# Designing a nanobody against an Actinomycetes transposase

This site on a transposase from Actinomycetes posed a problem of mixed chemistry. Its helices and loops placed acidic and basic side chains beside nonpolar ones, so a binder had to cover hydrophobic surface without stranding charges away from water.

Target sequence, possibly one domain of the protein: MSIIMESMGKKRPRPRRSFTPEFKAEIVELCQRGDRTLRQVSQDFDLTETAVRDWVKQADLDAGARTDGLTSSERDELAQLRRENRRLREDVDILKRATAFFAKETR

Starting nanobody: QVQLVESGGGLVQPGRSLRLSCAASGYTLSSSLVAWYRQAPGKQRELVASIAKDGSTDYADSVKGRFTISRDNGKNTVYLQMNSLKPEDTAVYYCNVPLHDYWGQGTQVTVSS

Modelled complex:
């Protein structure tokens, strides 16, 4: 691990952080106001530009300001449906195997 | 998809006026700061005017008092009223949403006697 970090030079990964929805909303509002650029806001709060850009995009989608993606509600629903679909496919696979076994037993 | 479409450019004599329009589709222009930039041949693109989400405006010194930026939220359109035009205002004018790096294709303004 440390050899890989040293071979990367000074580009060490930033510690992983979690952010409250309230903090994200404050960052988004600052960006939308336009007093500072997205880059300046990112630097001032020690955030990556990518993270801030993602937060602003999601906020715009959730507010209906843009329609080129899913709202947070739609993303949550899609994830839930995908989990249920996987579960149902697993159940069908189990039933197919059981059916094949019993068909062989009753021959 | 988001599109910004500028219109209203043209060839005019010095001292005349033009009104540029920036119409957006797929994005609500009142959601963030909207700016007009211009780029003259051989020069870097420069900020001309901006209108913030709250409606406050800002102008480059070179156009202050002559240009007015405004927004019609019902039409999802931002305008640039350009009065007392000078030859040095000759440029391609771009509508821009800096937050998302959205740009229109630009509209040519030429001020020539």
């Amino acid at each position: 691990m440390s050899i890989i970090m040293e071979s990367m030079g000074k580009k060490r990964p930033r510690p992983r952080r979690s952010f409250t929805p309230e903090f994200k909303a404050e960052i988004v509002e600052l960006c939308q106001r336009g007093d500072r650029t997205l880059r300046q806001v990112s630097q001032d709060f020690d955030l990556t530009e990518t993270a801030v850009r993602d937060w602003v995009k999601q906020a715009d989608l959730d507010a209906g300001a843009r329609t080129d993606g899913l709202t947070s509600s739609e993303r949550d629903e899609l994830a839930q449906l995908r989990r249920e679909n996987r579960r149902l496919r697993e159940d069908v696979d189990i039933l197919k195997r059981a059916t094949a076994f019993f068909a062989k037993e009753t021959r | 998809q988001v599109q910004l479409v500028e219109s209203g450019g043209g060839l005019v004599q010095p001292g005349r006026s033009l009104r540029l329009s920036c119409a957006a589709s797929g994005y609500t222009l009142s959601s963030s700061l909207v700016a007009w930039y211009r780029q003259a041949p051989g020069k870097q693109r420069e900020l001309v005017a901006s209108i913030a989400k709250d409606g406050s405006t800002d102008y480059a010194d070179s156009v202050k008092g002559r240009f007015t930026i405004s927004r019609d939220n019902g039409k999802n359109t931002v305008y640039l009223q350009m009065n007392s035009l000078k030859p040095e205002d000759t440029a391609v004018y771009y509508c821009n949403v800096p937050l998302h790096d959205y740009w229109g294709q630009g509209t040519q303004v030429t001020v020539s006697s």

All structures and binding effects were predicted by computation, and none was measured. Numbering is sequential along each chain, not by an antibody scheme, and residues belong to the binder unless labelled as the target's.

Initially, T28 and L33 in the CDR1 loop formed backbone hydrogen bonds with target A65 and Q32, respectively. K53 in CDR2 also bonded to target Q32. In CDR3, L99 rested against target C31, Q32, L38 and V56, while H100 and Y102 supplied hydrogen bonds. Each step edited the template, meaning the best design so far.

## Step 1: S32G, A52Q

With S32G and A52Q, the modelled interface improved. A52 had only grazed target R33, whereas the longer glutamine hydrogen-bonded to target D35. Glycine gave up most of serine's contact with target Q32, and H100 gained packing against target R66. The new bond plausibly helped, although neither edit was tested alone. Both entered the template.

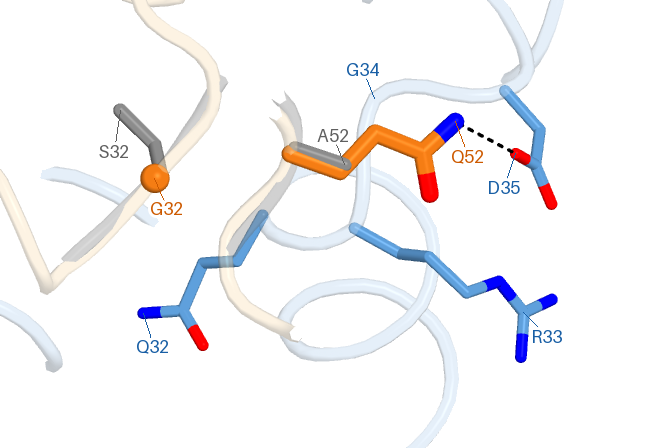
A52Q and S32G beside target Q32, R33, G34 and D35, with old side chains gray, new ones orange and target residues blue. Only one of the repeated predictions is pictured each time, with dashes for its possible hydrogen bonds; the text counts only contacts that most of the models share.

## Step 2: Q52E, K53S, L99V

Q52E, K53S and L99V were expected to reduce affinity greatly and were discarded. No reliable binding geometry emerged, leaving the cause uncertain. Glutamate may have repelled target D35, while the shorter serine and valine may have fallen short of target Q32 and the nonpolar patch around target V56.

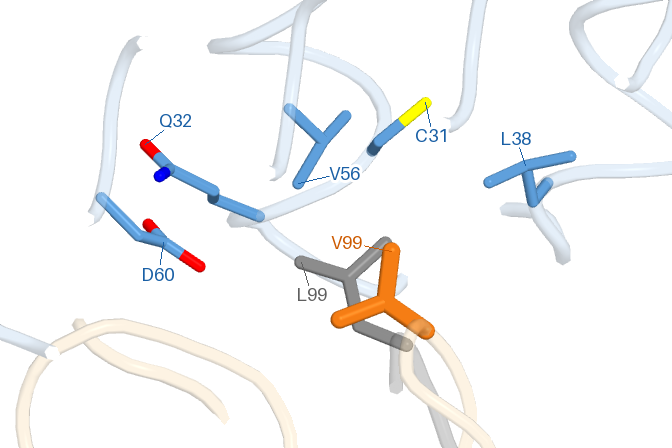
L99V with target C31, Q32, L38, V56 and D60.

## Step 3: G26R, K53R, H100F

Together, G26R, K53R and H100F were predicted to be helpful, and all were retained. R26 kept glycine's backbone bond to target T67, added further hydrogen bonds to it, and lay against target T67 and D68. Binder R53 preserved lysine's contacts with target Q32 and added a salt bridge to target E29.

F100 surrendered histidine's hydrogen bonds to target D60 and R66 and settled against target R53, V56 and K57. Arginine and lysine have hydrocarbon stems that can accommodate a nonpolar ring, which may explain this fit. The benefit could not be assigned to any one edit.

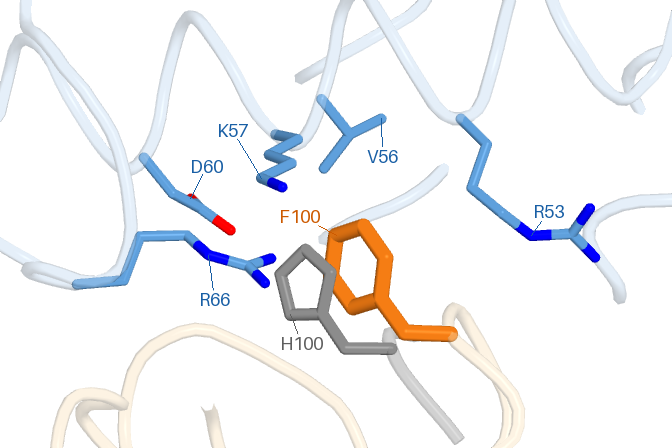
H100F with target R53, V56, K57, D60 and R66.

## Step 4: Y27R, F100Q

The modelled interface deteriorated sharply with Y27R and F100Q, so the template stood. The variant could not be placed reliably. Arginine may have been repelled by target R66, against which Y27 had packed, and glutamine probably replaced the nonpolar contacts of F100 poorly.

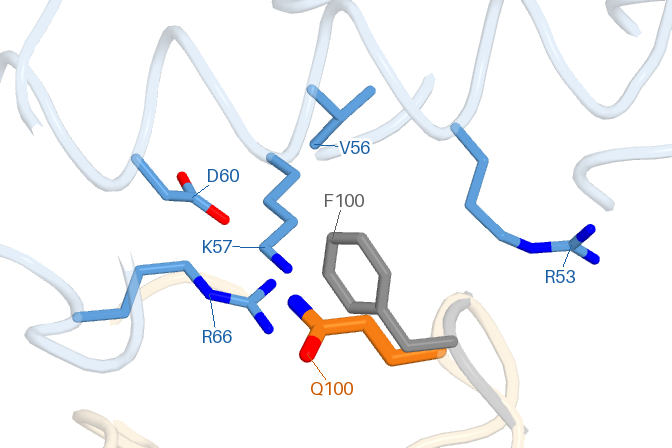
F100Q, overlaid on the earlier design's pose, near target R53, V56 and K57.

## Step 5: R53E, F100T

R53E with F100T was predicted to be very harmful and was dropped. Without a dependable complex, the reasons could only be inferred: glutamate put a negative charge where arginine had paired with target E29, and threonine offered target V56 and K57 much less surface than phenylalanine.

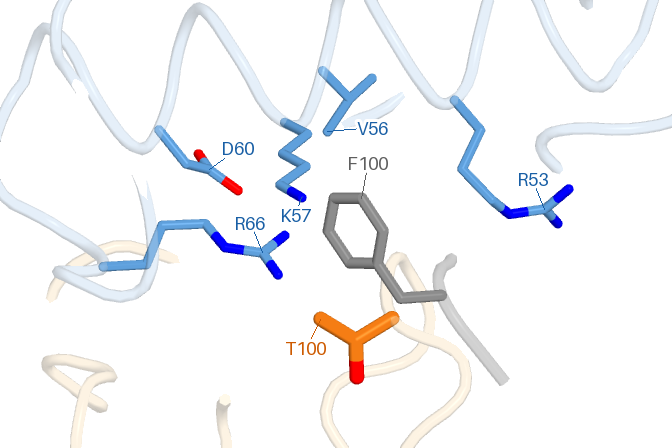
F100T among target R53, V56, K57, D60 and R66.

## Step 6: Y27R, L99I, Y102I

Combining Y27R, L99I and Y102I was expected to reduce affinity substantially, and none was kept. The binding geometry was uncertain. Both tyrosines had contacted target R66, and isoleucine could not reproduce the Y102 side-chain hydrogen bond. Branching nearer the backbone may also have made I99 a poorer fit than leucine.

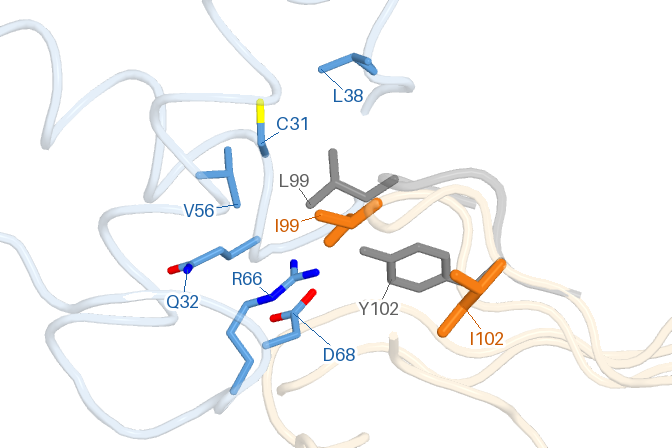
L99I and Y102I, overlaid on the earlier design's pose, with target C31, L38, V56 and R66.

## Step 7: S31R, V34T

S31R and V34T were expected to enhance affinity and joined the template. Serine had made only glancing contacts, but R31 lay along target D60 and A65 and formed a salt bridge with that aspartate. Position 34 had no persistent target contact before or after, making R31 the likelier contributor, though it was not isolated. The gain came despite lost contacts, including the hydrogen bond from binder R53 to target Q32.

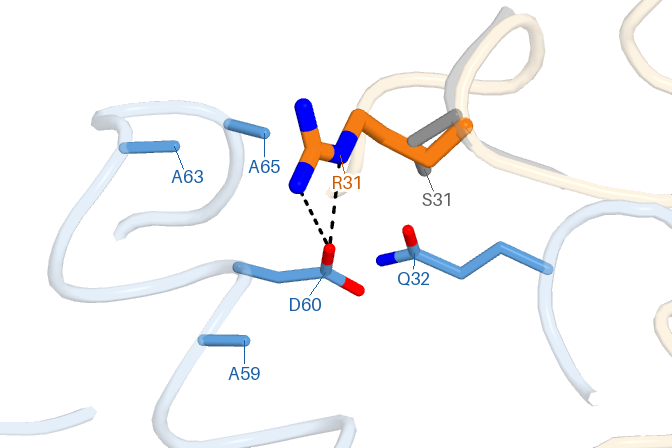
S31R beside target Q32, A59, D60, A63 and A65.

## Step 8: G32D, R53W

After G32D and R53W, the modelled interface deteriorated severely, and the pair was rejected. No trustworthy arrangement was found. Tryptophan could not maintain the salt bridge to target E29, and aspartate may have crowded a spot where glycine had just brushed target Q32.

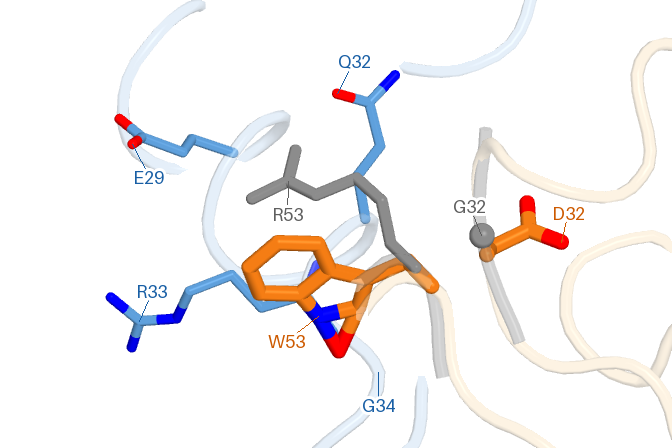
R53W and G32D with target E29, Q32, R33 and G34.

## Step 9: Y27W, L33F

Y27W and L33F were predicted to be strongly harmful, leaving the template unchanged. Y27 had leaned on target R66, and L33 had lightly touched target Q32 and G34. The larger replacements may not have fitted, but the complex was too uncertain to show this.

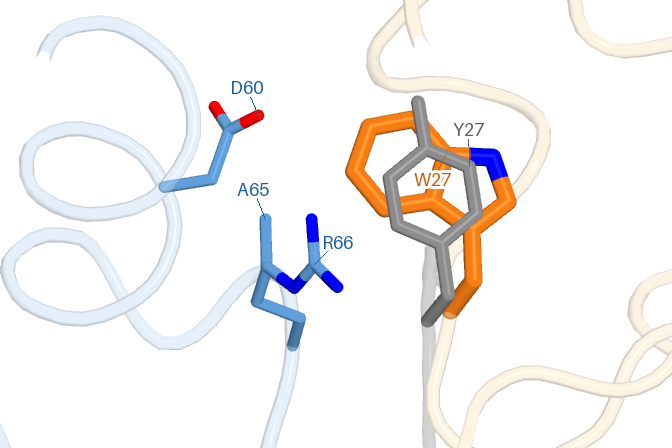
Y27W near target D60, A65 and R66.

## Step 10: R31T, L33W, F100T

A large reduction in affinity was expected from R31T, L33W and F100T, which were set aside. T31 still touched target A65 but lost the salt bridge to target D60. T100 lost the packing against target V56 and K57, and Y102 no longer bonded to target R66. New contacts from W33 to target G34 and T37 apparently did not compensate.

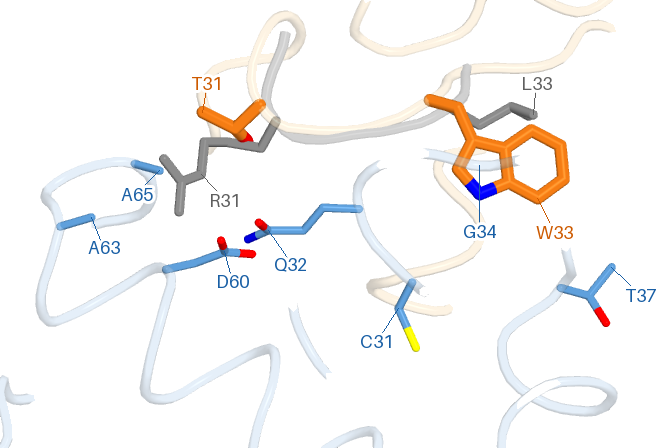
R31T and L33W with target G34, T37, D60 and A65.

## Step 11: R31L, G32R, Y102V

With R31L, G32R and Y102V, the modelled interface deteriorated markedly, and the template was kept. L31 preserved the packing against target D60 and A65, while R32 took over the salt bridge. However, target R66 lost both its hydrogen bond from Y102 and its packing with Y27, suggesting that a bridge to target D60 was insufficient by itself.

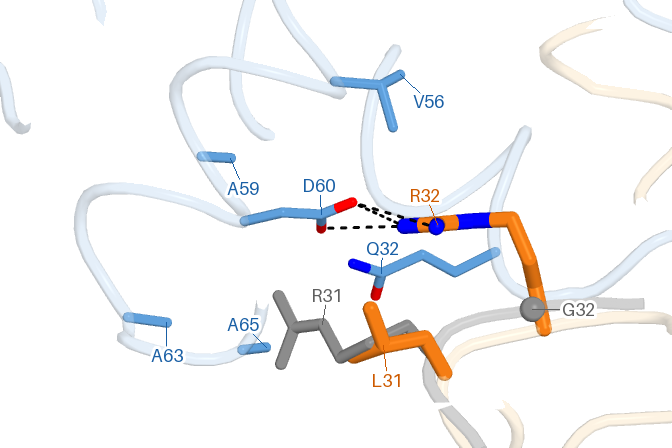
R31L and G32R near target Q32, D60 and A65.

## Step 12: R53K, Y102Q

R53K and Y102Q were predicted to be harmful and were not adopted. Lysine retained the positive charge and hydrogen-bonded to target Q32, yet made no salt bridge to target E29. Q102 lost tyrosine's bond to target R66. Reach and shape therefore seemed to matter alongside charge and polarity.

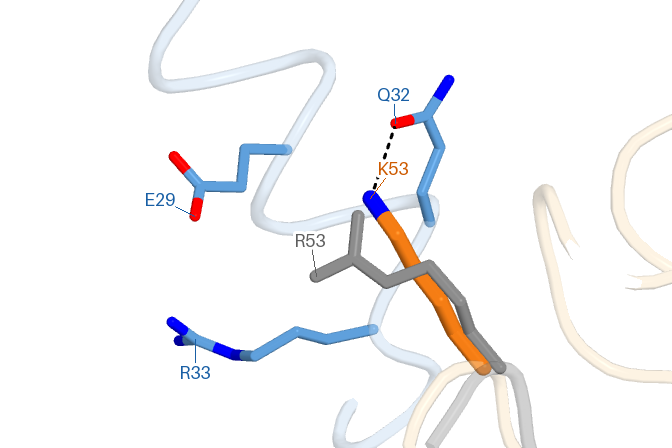
R53K beside target E29, Q32 and R33.

## Step 13: Q52L, R53K, L99H

Q52L, R53K and L99H were expected to reduce affinity, so the template remained. Q52 by now only skimmed the target, and L52 gained packing against target G34. H99 hydrogen-bonded to the backbone of target C31 and kept most of leucine's contacts, but not that with target V56. This loss, together with the missing bridge from position 53 to target E29, may have outweighed the gains.

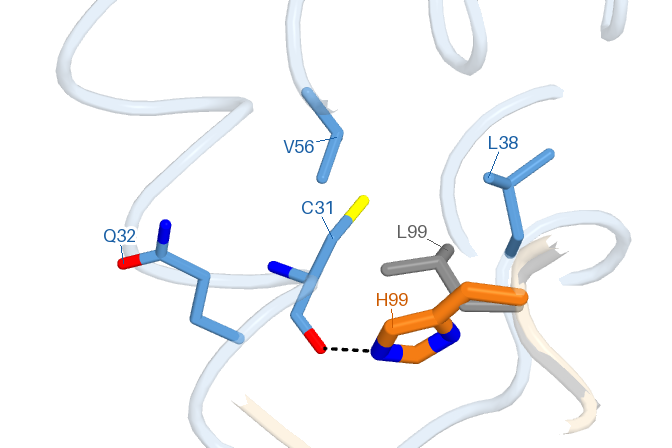
L99H with target C31, Q32, L38 and V56.

## Step 14: Y27R, T28V, L99Y

The set Y27R, T28V and L99Y was predicted to be highly harmful and was discarded. Its contacts could not be established. Valine lacked the hydroxyl with which T28 presumably bonded to the backbone of target A65, tyrosine may have overfilled leucine's niche, and R27 again risked repelling target R66.

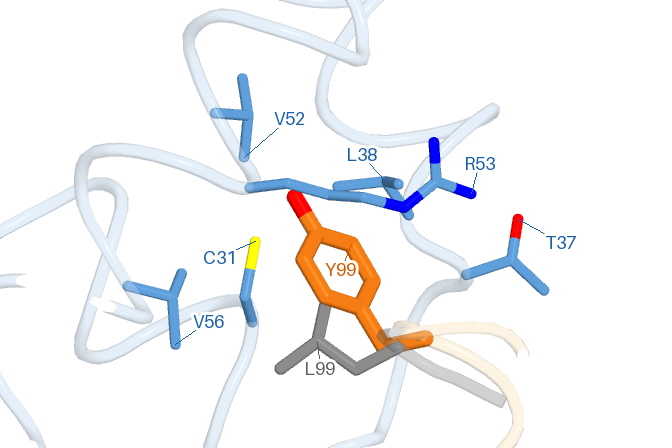
L99Y, overlaid on the earlier design's pose, among target C31, L38, R53 and V56.

## Step 15: R26F, G32K

The modelled interface deteriorated greatly with R26F and G32K, and neither was carried forward. F26 retained only the backbone-to-backbone bond with target T67. K32 formed a salt bridge to target D60, but R31 lost its own bridge and packing, suggesting that the two cations competed for one partner.

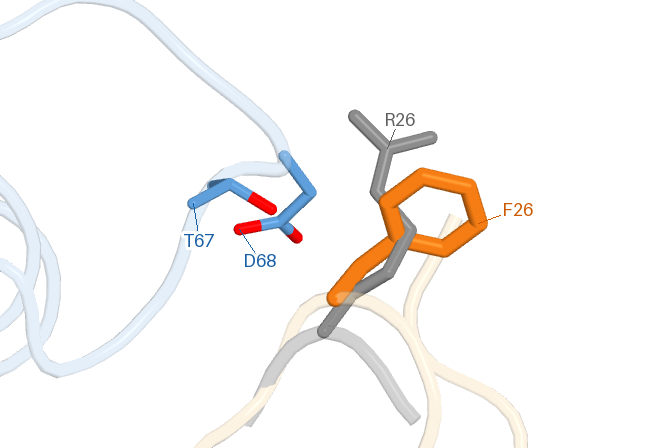
R26F beside target T67 and D68.

## Step 16: R26Q, T28M, L99E

R26Q, T28M and L99E were expected to reduce affinity steeply and were rejected. Q26 and M28 preserved the backbone pairing but lost hydrogen bonds to the target T67 side chain and target A65 backbone, respectively. E99 still touched target L38 but no longer target C31 or V56, consistent with a carboxylate being poorly suited to nonpolar surroundings.

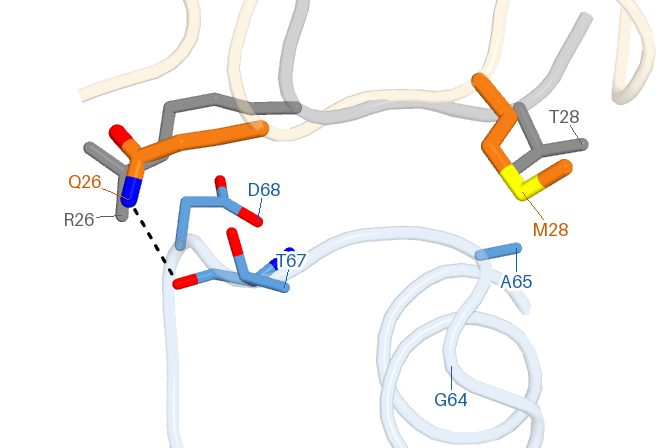
R26Q and T28M with target G64, A65, T67 and D68.

## The resulting design

The best design came from step 7 and carried G26R, S31R, S32G, V34T, A52Q, K53R and H100F. Its interface was modelled with confidence and was much improved over the start.

Final sequence: QVQLVESGGGLVQPGRSLRLSCAASRYTLSRGLTAWYRQAPGKQRELVASIQRDGSTDYADSVKGRFTISRDNGKNTVYLQMNSLKPEDTAVYYCNVPLFDYWGQGTQVTVSS

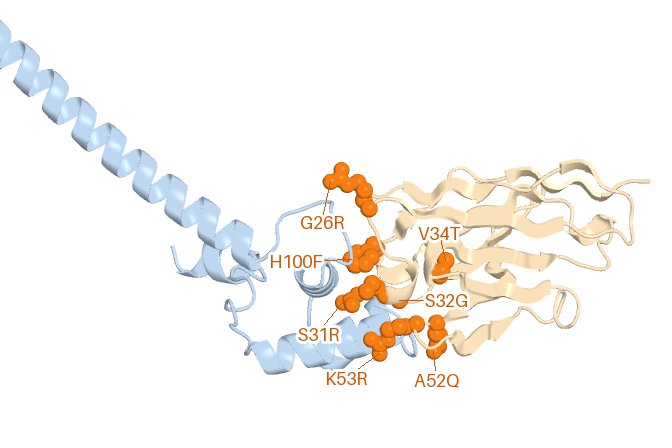
The final complex, with the target pale blue, the binder pale orange and side chains that differ from the start as orange spheres.

## What the target wanted

The predictions favored a nonpolar CDR3 contact supported by polar anchors. L99 covered target C31, L38 and V56, and the F100 ring covered target V56 and K57. Arginines at binder positions 31 and 53 paired with target D60 and E29. Along the target loop from A65 to D68, R26 and T28 supplied backbone and side-chain hydrogen bonds, while Y27 and Y102 engaged target R66.

The predictions disfavored replacing L99, putting polar residues at 100, removing those arginines or tyrosines, or introducing charge at 32 or aromatic bulk at 33. Every step combined edits, so these preferences remained inferences about individual positions.